# Tuning a minibinder against coproporphyrinogen III oxidase

This site on coproporphyrinogen III oxidase posed a mixed chemical problem. Aliphatic and aromatic side chains sat among charged groups and loop backbone, so a binder had to cover greasy surface without stranding polar atoms.

Target sequence: MALQHEFVFVSNEKKGLDFIGIDWIELCFLYKEEATIDECVVLSDELIVYLLDFTHWIPTYYPAKRAEGFGIHYYGITKIEQQGAVIAEQLLCSLVNMFSLAPETIELTGQFQWGNDNNTDGEYERYVFDRDKLCQDLNSFIRLLCRVKNGEGYILHYGI

Starting 75-residue minibinder: SKKAEEELKAIAKDMLKRIYMEFEGMSEKQAEEAVGDLSAEELVEILKENADQMSSEQLELLLKAAKEYKKELKQ

Folding the sequences together gives this model.
């Protein structure tokens, strides 16, 4: 199964399920289940891994630690609120502009991976993306970020 | 008799042991000792605090098991 990261917009008009006994994790997965296609963007793990350091420029909130921070986590759940969405939208717009310059097939060099105990068998990971599909997905994410910037809600990131 | 509690406890112990071994540097023996006396409720609360070290699949499995346990308690 291909690993994917999910980003779900949660409108402020949706009141949290304020059930006695529901915790924050259960609520987050309820929002994911209830999200419409237009409220969800799915990005491949390869893309997120390639861009992970840049996400650390985005102010975020970590529900598990009840703490503000920077960037999305590879695992668990991260929240992008209004202040973070300002930075994230600009970052993603810049990425769309950059990737739009690429050939139709984008080939990226990932991390070096050792094949076994012999370094001569190691190789770099290769990530291959269709340019137009990649930019389409990033633009869908930008549309959600614009809603967050405008105070309409927040985005939940579900790690792998 | 308490099938849902036993299942939740087994699932939660396995998840917490993996976290302790992978992210805290514990040996398997140390991790087993750390989780061995904890109740299902204690295990779940610790896992919630460490949710940023759990995959979405693990979080969903934990929630499913916890819901079955809560359902059994209310019968």
């Amino acid at each position: 199964m291909a690993l994917q990261h999910e980003f779900v917009f949660v409108s402020n008009e949706k009141k949290g399920l304020d059930f006695i006994g529901i915790d924050w994790i259960e609520l987050c997965f309820l929002y994911k289940e209830e999200a419409t296609i237009d409220e969800c963007v799915v990005l491949s793990d390869e893309l997120i891994v390639y861009l992970l350091d840049f996400t650390h420029w985005i102010p975020t909130y970590y529900p598990a630690k009840r703490a503000e921070g920077f960037g999305i986590h590879y695992y668990g759940i991260t929240k992008i609120e209004q202040q973070g969405a300002v930075i994230a939208e600009q970052l993603l717009c810049s990425l769309v502009n950059m990737f739009s310059l690429a050939p139709e097939t984008i080939e990226l060099t990932g991390q070096f991976q050792w094949g076994n105990d012999n370094n001569t068998d190691g190789e770099y990971e290769r990530y291959v993306f269709d340019r137009d599909k990649l930019c389409q997905d990033l633009n869908s994410f930008i549309r959600l970020l614009c809603r967050v910037k405008n105070g309409e809600g927040y985005i939940l990131h579900y790690g792998i | 008799s308490k099938k849902a509690e036993e299942e939740l406890k087994a699932i939660a112990k396995d998840m917490l042991k993996r976290i302790y071994m992978e992210f805290e540097g514990m040996s398997e023996k140390q991790a087993e000792e750390a989780v061995g006396d904890l109740s299902a409720e204690e295990l779940v609360e610790i896992l919630k605090e460490n949710a940023d070290q759990m995959s979405s699949e693990q979080l969903e499995l934990l929630l499913k098991a916890a819901k079955e346990y809560k359902k059994e308690l209310k019968q």

All structures and outcomes here, whether gains, losses or ties, are computational predictions rather than measurements.

The binder initially presented helix 3, helix 4 and their connecting loop, while its Phe23 reached from helix 1 to target Tyr75. Each step was made on the baseline, meaning the best design so far. All changes refer to the binder.

## Step 1: p.Asn50Leu + p.Leu59Tyr

Asn50 in helix 3 grazed target Lys65, while Leu59 in helix 4 packed against target Ile25, Phe29 and Ile77. The variant was expected to be a much weaker binder and could not be placed reliably. Tyrosine may have been too bulky and polar for that hydrophobic cluster.

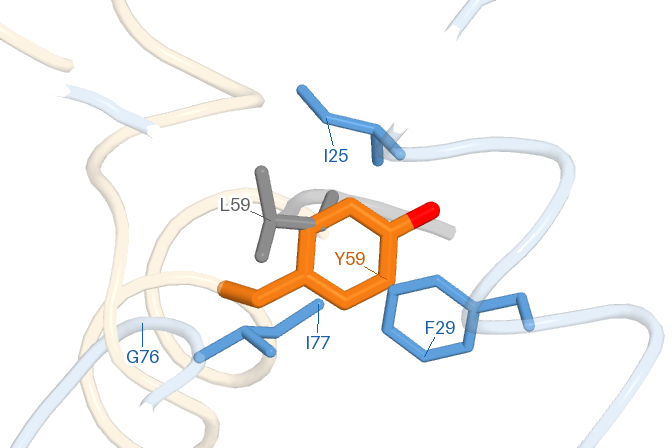
p.Leu59Tyr is overlaid on the earlier pose near target Ile25, Phe29 and Ile77, with the old side chain gray, the new one orange and target residues blue. These views use one predicted model apiece and draw its polar contacts as dashes; some don't hold up in repeat predictions, and the text doesn't count them.

## Step 2: p.Glu49Arg + p.Lys67Gln

Glu49 in helix 3 hydrogen-bonded through its backbone to target Lys65, and Lys67 in helix 4 formed a salt bridge with target Glu26. The pair was predicted to impair binding severely, leaving the orientation uncertain. Glutamine could not supply the bridge's charge, and arginine may have repelled target Lys65.

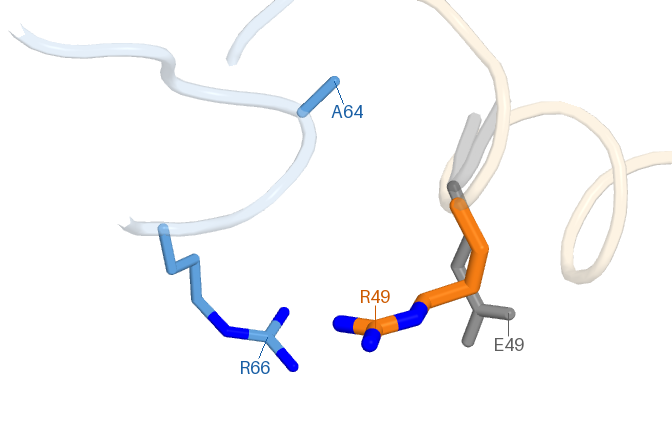
p.Glu49Arg is superimposed on the earlier pose beside target Ala64 and Arg66.

## Step 3: p.Glu49Lys + p.Leu63Gln

Glu49 had its backbone bond to target Lys65, and Leu63 in helix 4 rested on target Ile25 and Glu26. This variant scored far below the baseline, with no dependable binding mode. An amide was plausibly a poor cover for the target's isoleucine, though the charge reversal could also have mattered.

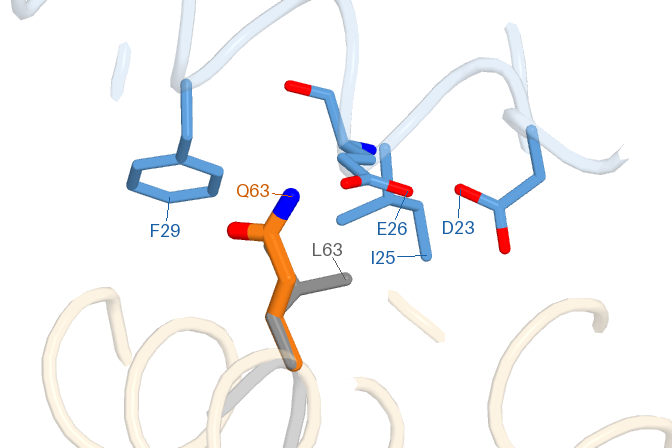
p.Leu63Gln is overlaid on the earlier pose near target Ile25, Glu26 and Phe29.

## Step 4: p.Gln53Phe + p.Ser55Asp

Gln53 in helix 3 brushed target Tyr75, and loop residue Ser55 packed against it. The changes were expected to hurt greatly, and the placement became doubtful. Pressing a carboxylate against an aromatic ring may have cost hydration without providing a partner.

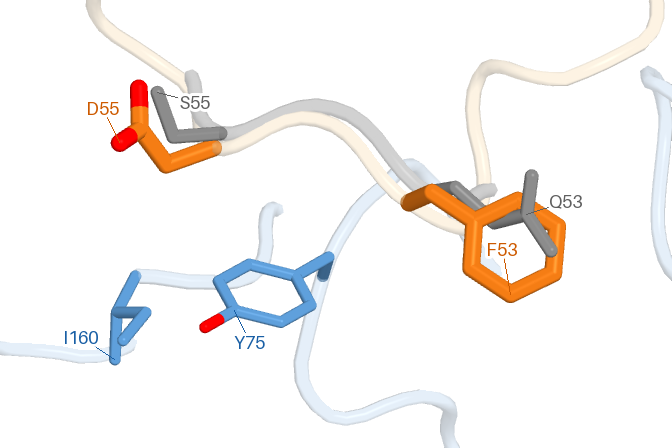
p.Gln53Phe + p.Ser55Asp is shown with target Tyr75 and Ile160.

## Step 5: p.Leu63Glu + p.Lys70Met

Leu63 lay against target Ile25 and Glu26, whereas Lys70, farther along helix 4, had no lasting contact. The pair was predicted to destabilize the complex sharply, and no trustworthy arrangement emerged. Glutamate probably both lost hydrophobic packing and repelled target Glu26.

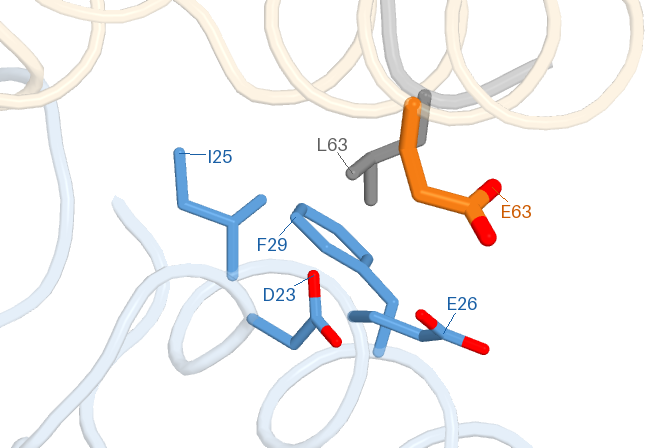
p.Leu63Glu is shown near target Asp23, Ile25, Glu26 and Phe29.

## Step 6: p.Lys48Asn + p.Ser56Leu

Lys48 in helix 3 touched target Ile25 and formed a salt bridge with target Asp23. Ser56 in helix 4 touched target Phe29 and hydrogen-bonded to the backbone of target Gly159 and Ile160. The variant was expected to be a much stronger binder, and both changes entered the baseline.

Asn48 hydrogen-bonded to target Trp24 and the backbone of target Gly21, also packing on the tryptophan. Leu56 kept the backbone bond to target Ile160 and packed against target Phe29, Tyr158, Gly159 and Ile160. Elsewhere, binder Asn50 bonded to target Lys65, and binder Leu62 and Leu63 reached target Ile22. The short amide may have let helix 3 settle closer while leucine covered more surface, but their contributions were not separated.

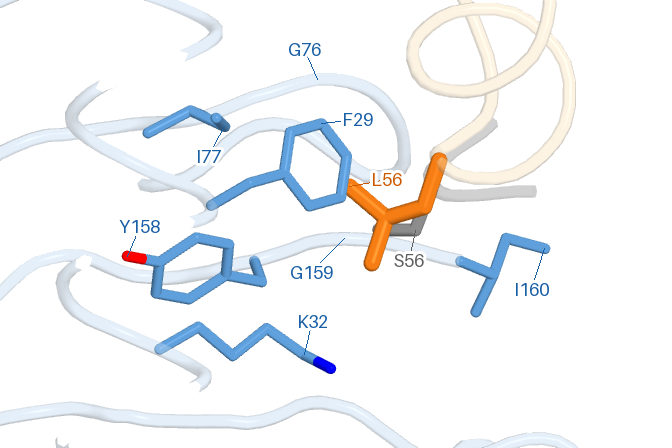
p.Ser56Leu is shown among target Phe29, Tyr158, Gly159 and Ile160.

## Step 7: p.Leu56Tyr + p.Leu63Glu

Leu56 sat between target Phe29 and the target's C-terminus, while Leu63 touched target Ile22, Ile25, Glu26 and Phe29. The result scored far below the baseline and lacked a credible pose. Glutamate again seemed a likely liability, so tyrosine could not be judged separately.

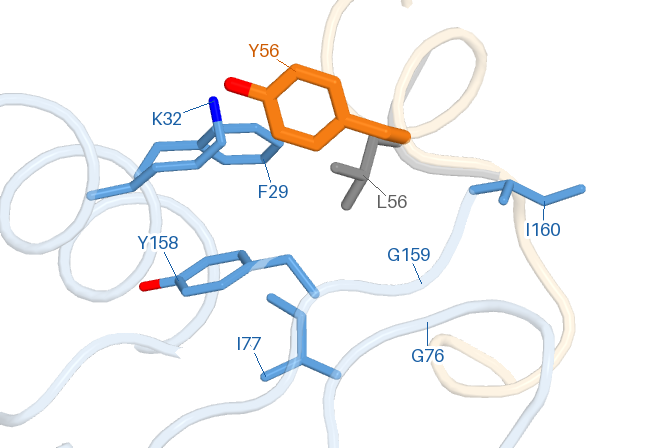
p.Leu56Tyr is laid onto the earlier pose near target Phe29, Tyr158 and Ile160.

## Step 8: p.Glu49Gly + p.Ala51Leu

Glu49 made its backbone bond to target Lys65, and Ala51 in helix 3 packed on target Trp24. The changes were predicted to impair binding greatly. Gly49 kept the bond and Leu51 added target Ile25, but binder Asn50 lost its bond to target Lys65. Glycine may have loosened the helix, or leucine may have wedged it outward.

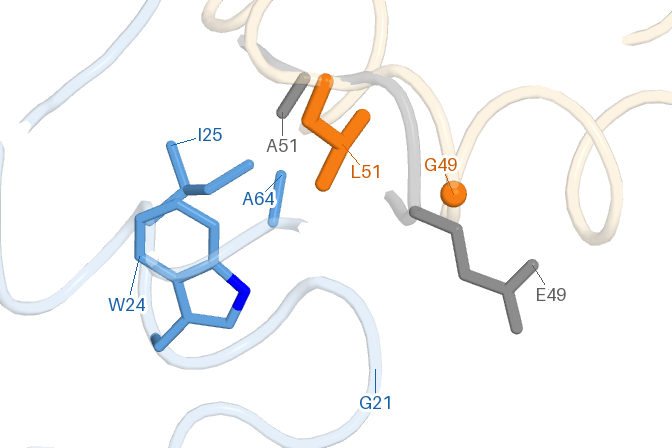
p.Glu49Gly + p.Ala51Leu is shown with target Trp24, Ile25 and Ala64.

## Step 9: p.Glu7Lys + p.Ala66Trp

Neither Glu7 in helix 1 nor Ala66 in helix 4 touched the target consistently. The pair was expected to help, and both changes were carried forward. Lys7 remained outside the interface, while Trp66 packed on target Ile22 and binder Leu63 lost target Ile25 and Phe29. The indole probably extended the hydrophobic contact area, although an indirect effect of Lys7 remained possible.

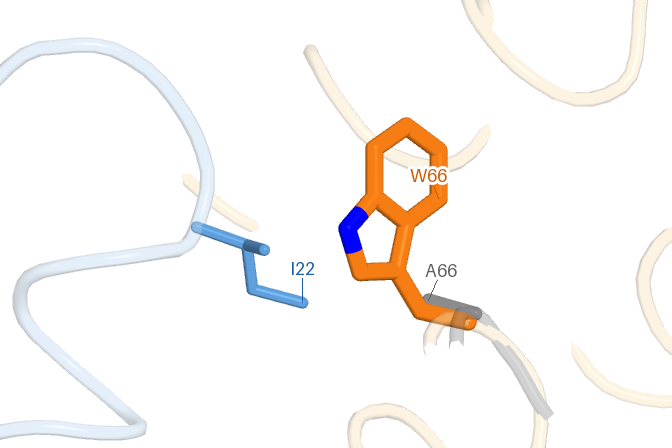
p.Ala66Trp is shown beside target Ile22.

## Step 10: p.Met54Phe + p.Leu56Ala

Loop residue Met54 shared a backbone hydrogen bond with target Gly76, and Leu56 covered target Tyr158, Gly159 and Ile160. The variant was expected to be a far weaker binder. Phe54 kept its bond, while Ala56 touched target Phe29 and Tyr158 and switched its backbone bond from target Ile160 to Gly159. Binder Leu63 traded target Ile22 for Phe29, suggesting that either change had shifted helix 4.

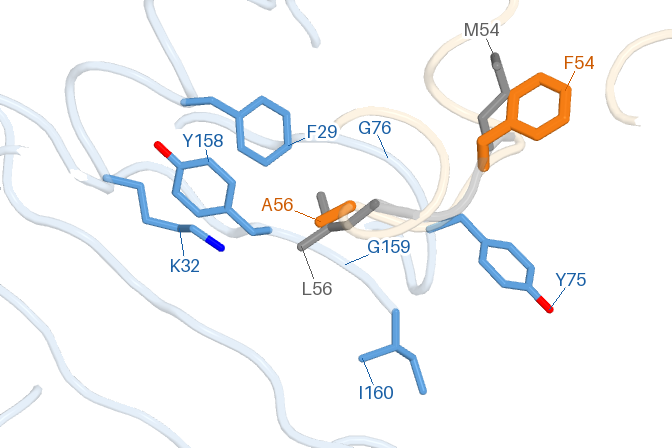
p.Met54Phe + p.Leu56Ala is shown with target Phe29, Gly76, Tyr158 and Gly159.

## Step 11: p.Asn48Lys + p.Trp66Ala

Asn48 hydrogen-bonded to target Gly21 and Trp24, and Trp66 covered target Ile22. Restoring the starting residues was predicted to destabilize the complex. Lys48 regained its salt bridge with target Asp23, but Ala66 made no lasting contact and binder Leu63 also left target Ile22. The bridge apparently could not repay the combined loss of hydrogen bonds and packing.

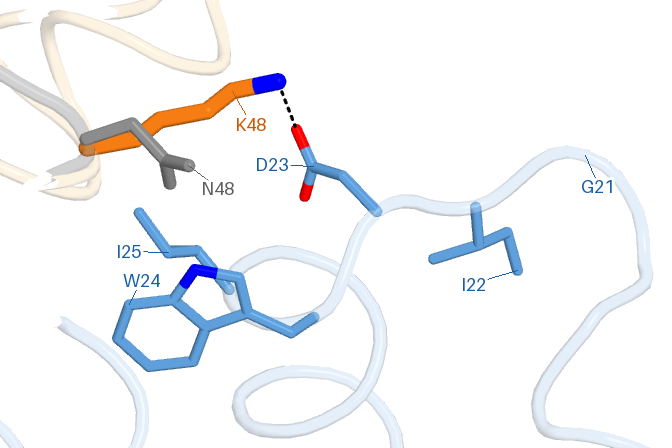
p.Asn48Lys is shown near target Gly21, Asp23, Trp24 and Ile25.

## Step 12: p.Glu49Asn + p.Leu56Asn

Glu49 bonded to target Lys65, and Leu56 lay against the target's C-terminus. The variant scored about level with the baseline and was not kept. Asn49 preserved the backbone bond. Asn56 touched target Phe29 and hydrogen-bonded to the backbone of target Gly159 and Ile160, as serine had. Polar bonding may have substituted for leucine's packing.

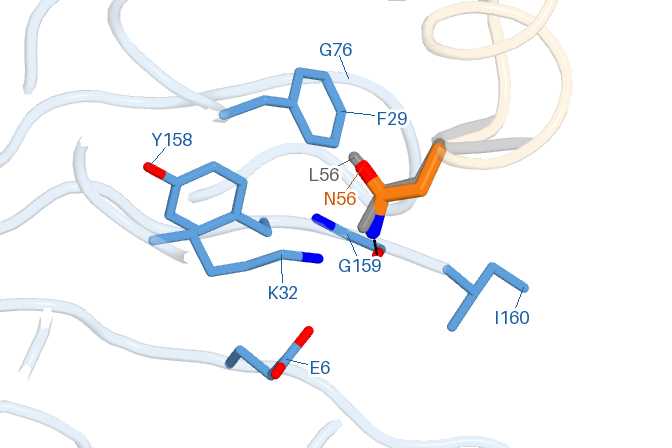
p.Leu56Asn is shown with target Phe29, Gly159 and Ile160.

## Step 13: p.Gln53Tyr + p.Glu60Lys

Gln53 skimmed target Tyr75, and Glu60 in helix 4 packed on target Phe29. The pair was predicted to improve binding and joined the baseline. Tyr53 and Lys60 touched the same partners as their predecessors, so the contacts did not explain the gain. Added positive charge may have suited this fairly acidic target.

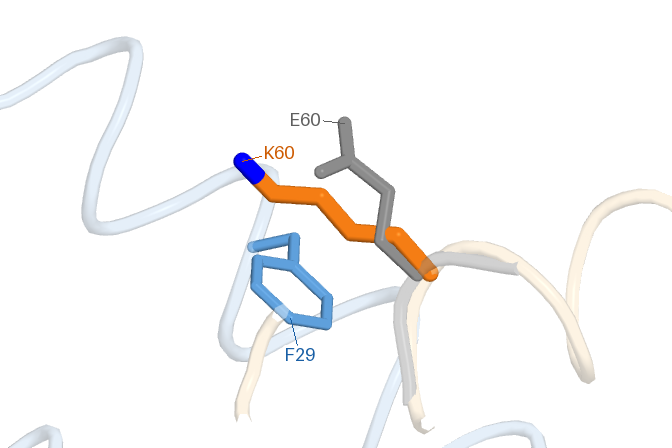
p.Glu60Lys is shown beside target Phe29.

## Step 14: p.Leu59Gln + p.Leu63Phe

Leu59 packed on target Ile25 and Phe29, and Leu63 on target Ile22 and Glu26. Replacing both was expected to hurt badly, and the docking was unreliable. Glutamine may have fitted the greasy surface poorly, while phenylalanine may have crowded it.

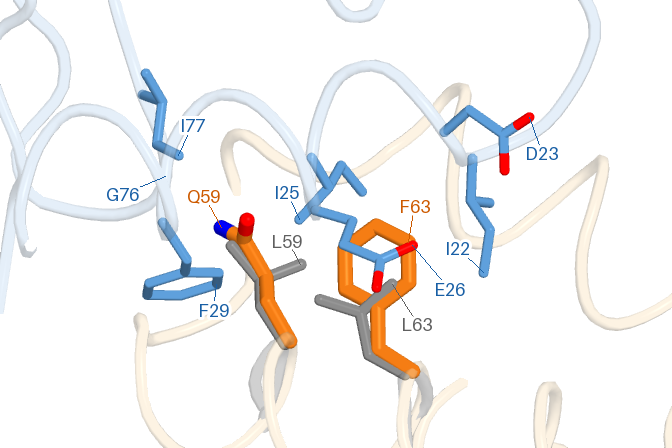
p.Leu59Gln + p.Leu63Phe is overlaid on the earlier pose near target Ile22, Ile25, Glu26 and Phe29.

## Step 15: p.Glu49Asp + p.Leu59Val

Glu49 held its backbone bond to target Lys65, and Leu59 spanned target Ile25 and Phe29. The variant scored far below the baseline, with its position unresolved. Valine had less reach, and both replacements generally favor helices less, so shape or helix stability could have suffered.

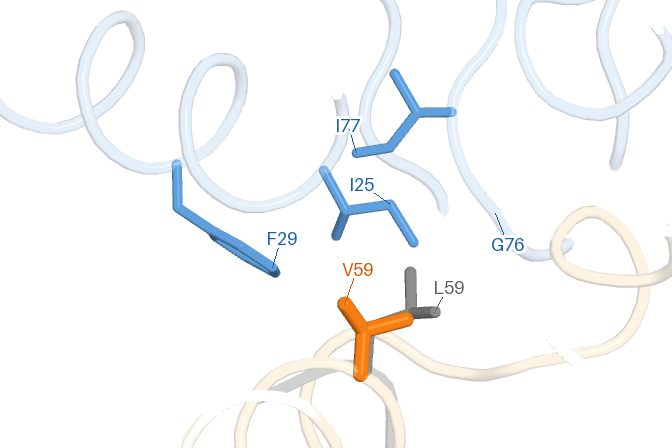
p.Leu59Val is superimposed on the earlier pose near target Ile25, Phe29 and Ile77.

## Step 16: p.Leu59Ile + p.Leu63Phe

Together, these leucines covered target Ile22, Ile25, Glu26 and Phe29. The changes were predicted to impair binding heavily and yielded no convincing complex. Both replacements were hydrophobic, suggesting that greasiness alone was insufficient.

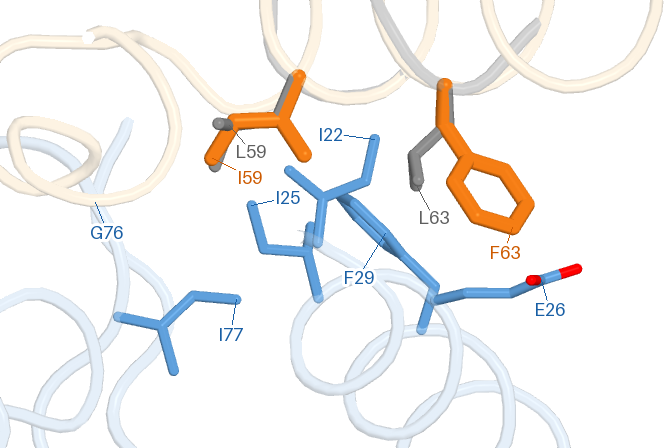
p.Leu59Ile + p.Leu63Phe is laid onto the earlier pose near target Ile22, Ile25, Glu26 and Phe29.

## Step 17: p.Lys60Arg + p.Lys67Tyr

Lys60 rested on target Phe29, and Lys67 paired with target Glu26. A much weaker binder was expected, with no well-defined orientation. Arginine preserved the charge at 60, making loss of the salt bridge the likelier cause, as may have happened in step 2.

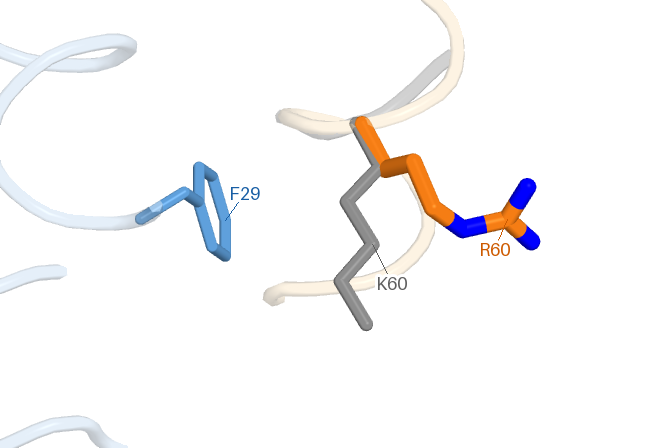
p.Lys60Arg is overlaid on the earlier pose beside target Phe29.

## Step 18: p.Tyr53Trp + p.Leu59Ile

Tyr53 lightly touched target Tyr75, while Leu59 contacted target Ile25 and Phe29. The pair was predicted to destabilize the complex greatly, and the geometry was uncertain. Isoleucine branches nearer the backbone than leucine and may have packed differently, though tryptophan's bulk could have contributed.

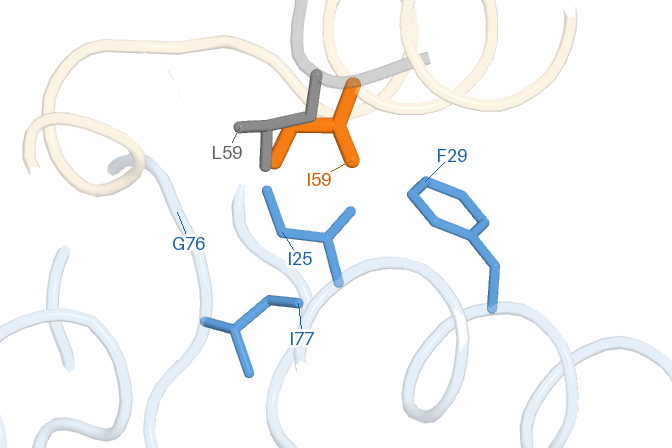
p.Leu59Ile is shown near target Ile25, Phe29, Gly76 and Ile77.

## Step 19: p.Leu59His + p.Leu63Val

Leu59 met target Ile25 and Phe29, and Leu63 met target Ile22 and Glu26. This variant scored far below the baseline and could not be positioned with confidence. A polar ring and a shorter side chain probably matched that surface poorly.

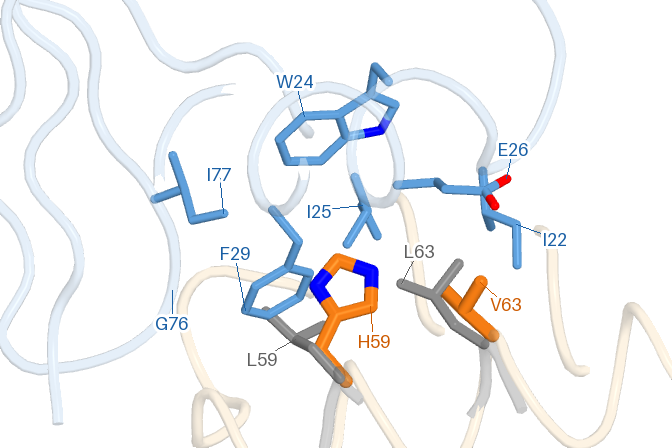
p.Leu59His + p.Leu63Val is overlaid on the earlier pose near target Ile22, Ile25, Glu26 and Phe29.

## The resulting design and what the target wants

The best design came from step 13 and carried p.Glu7Lys + p.Lys48Asn + p.Gln53Tyr + p.Ser56Leu + p.Glu60Lys + p.Ala66Trp. It was expected to be a much stronger binder than the start, and its interface was modelled confidently.

Final sequence: SKKAEEKLKAIAKDMLKRIYMEFEGMSEKQAEEAVGDLSAEELVEILNENADYMSLEQLKLLLKAWKEYKKELKQ

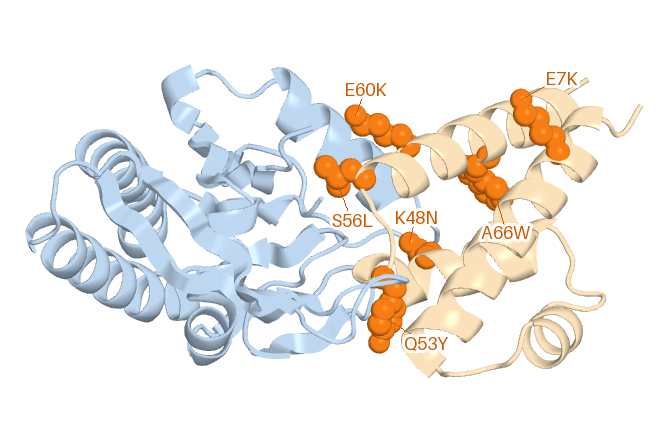
The whole final complex shows the target in pale blue, the binder in pale orange and side chains that differ from the start as orange spheres.

Because changes came in pairs, single-position preferences remained inferences. The predictions favored binder Leu59 and Leu63 against the target helix, since every variant replacing either scored far lower. They also favored Trp66 over target Ile22, positive Lys67 opposite target Glu26, and the short amide of Asn48 beside target Gly21 and Trp24. Binder position 56 appeared to accept leucine for packing or asparagine for hydrogen bonding, both retaining the backbone bond to target Ile160. Tyr53 and Lys60 were favored together, for unclear reasons.

The predictions also favored keeping binder Ala51 and Ser55 small, Met54 in the loop, and glutamate or asparagine at 49. They argued against polar, aromatic or beta-branched replacements for the two central leucines, an acid facing target Glu26, and loss of the positive charge at binder position 67.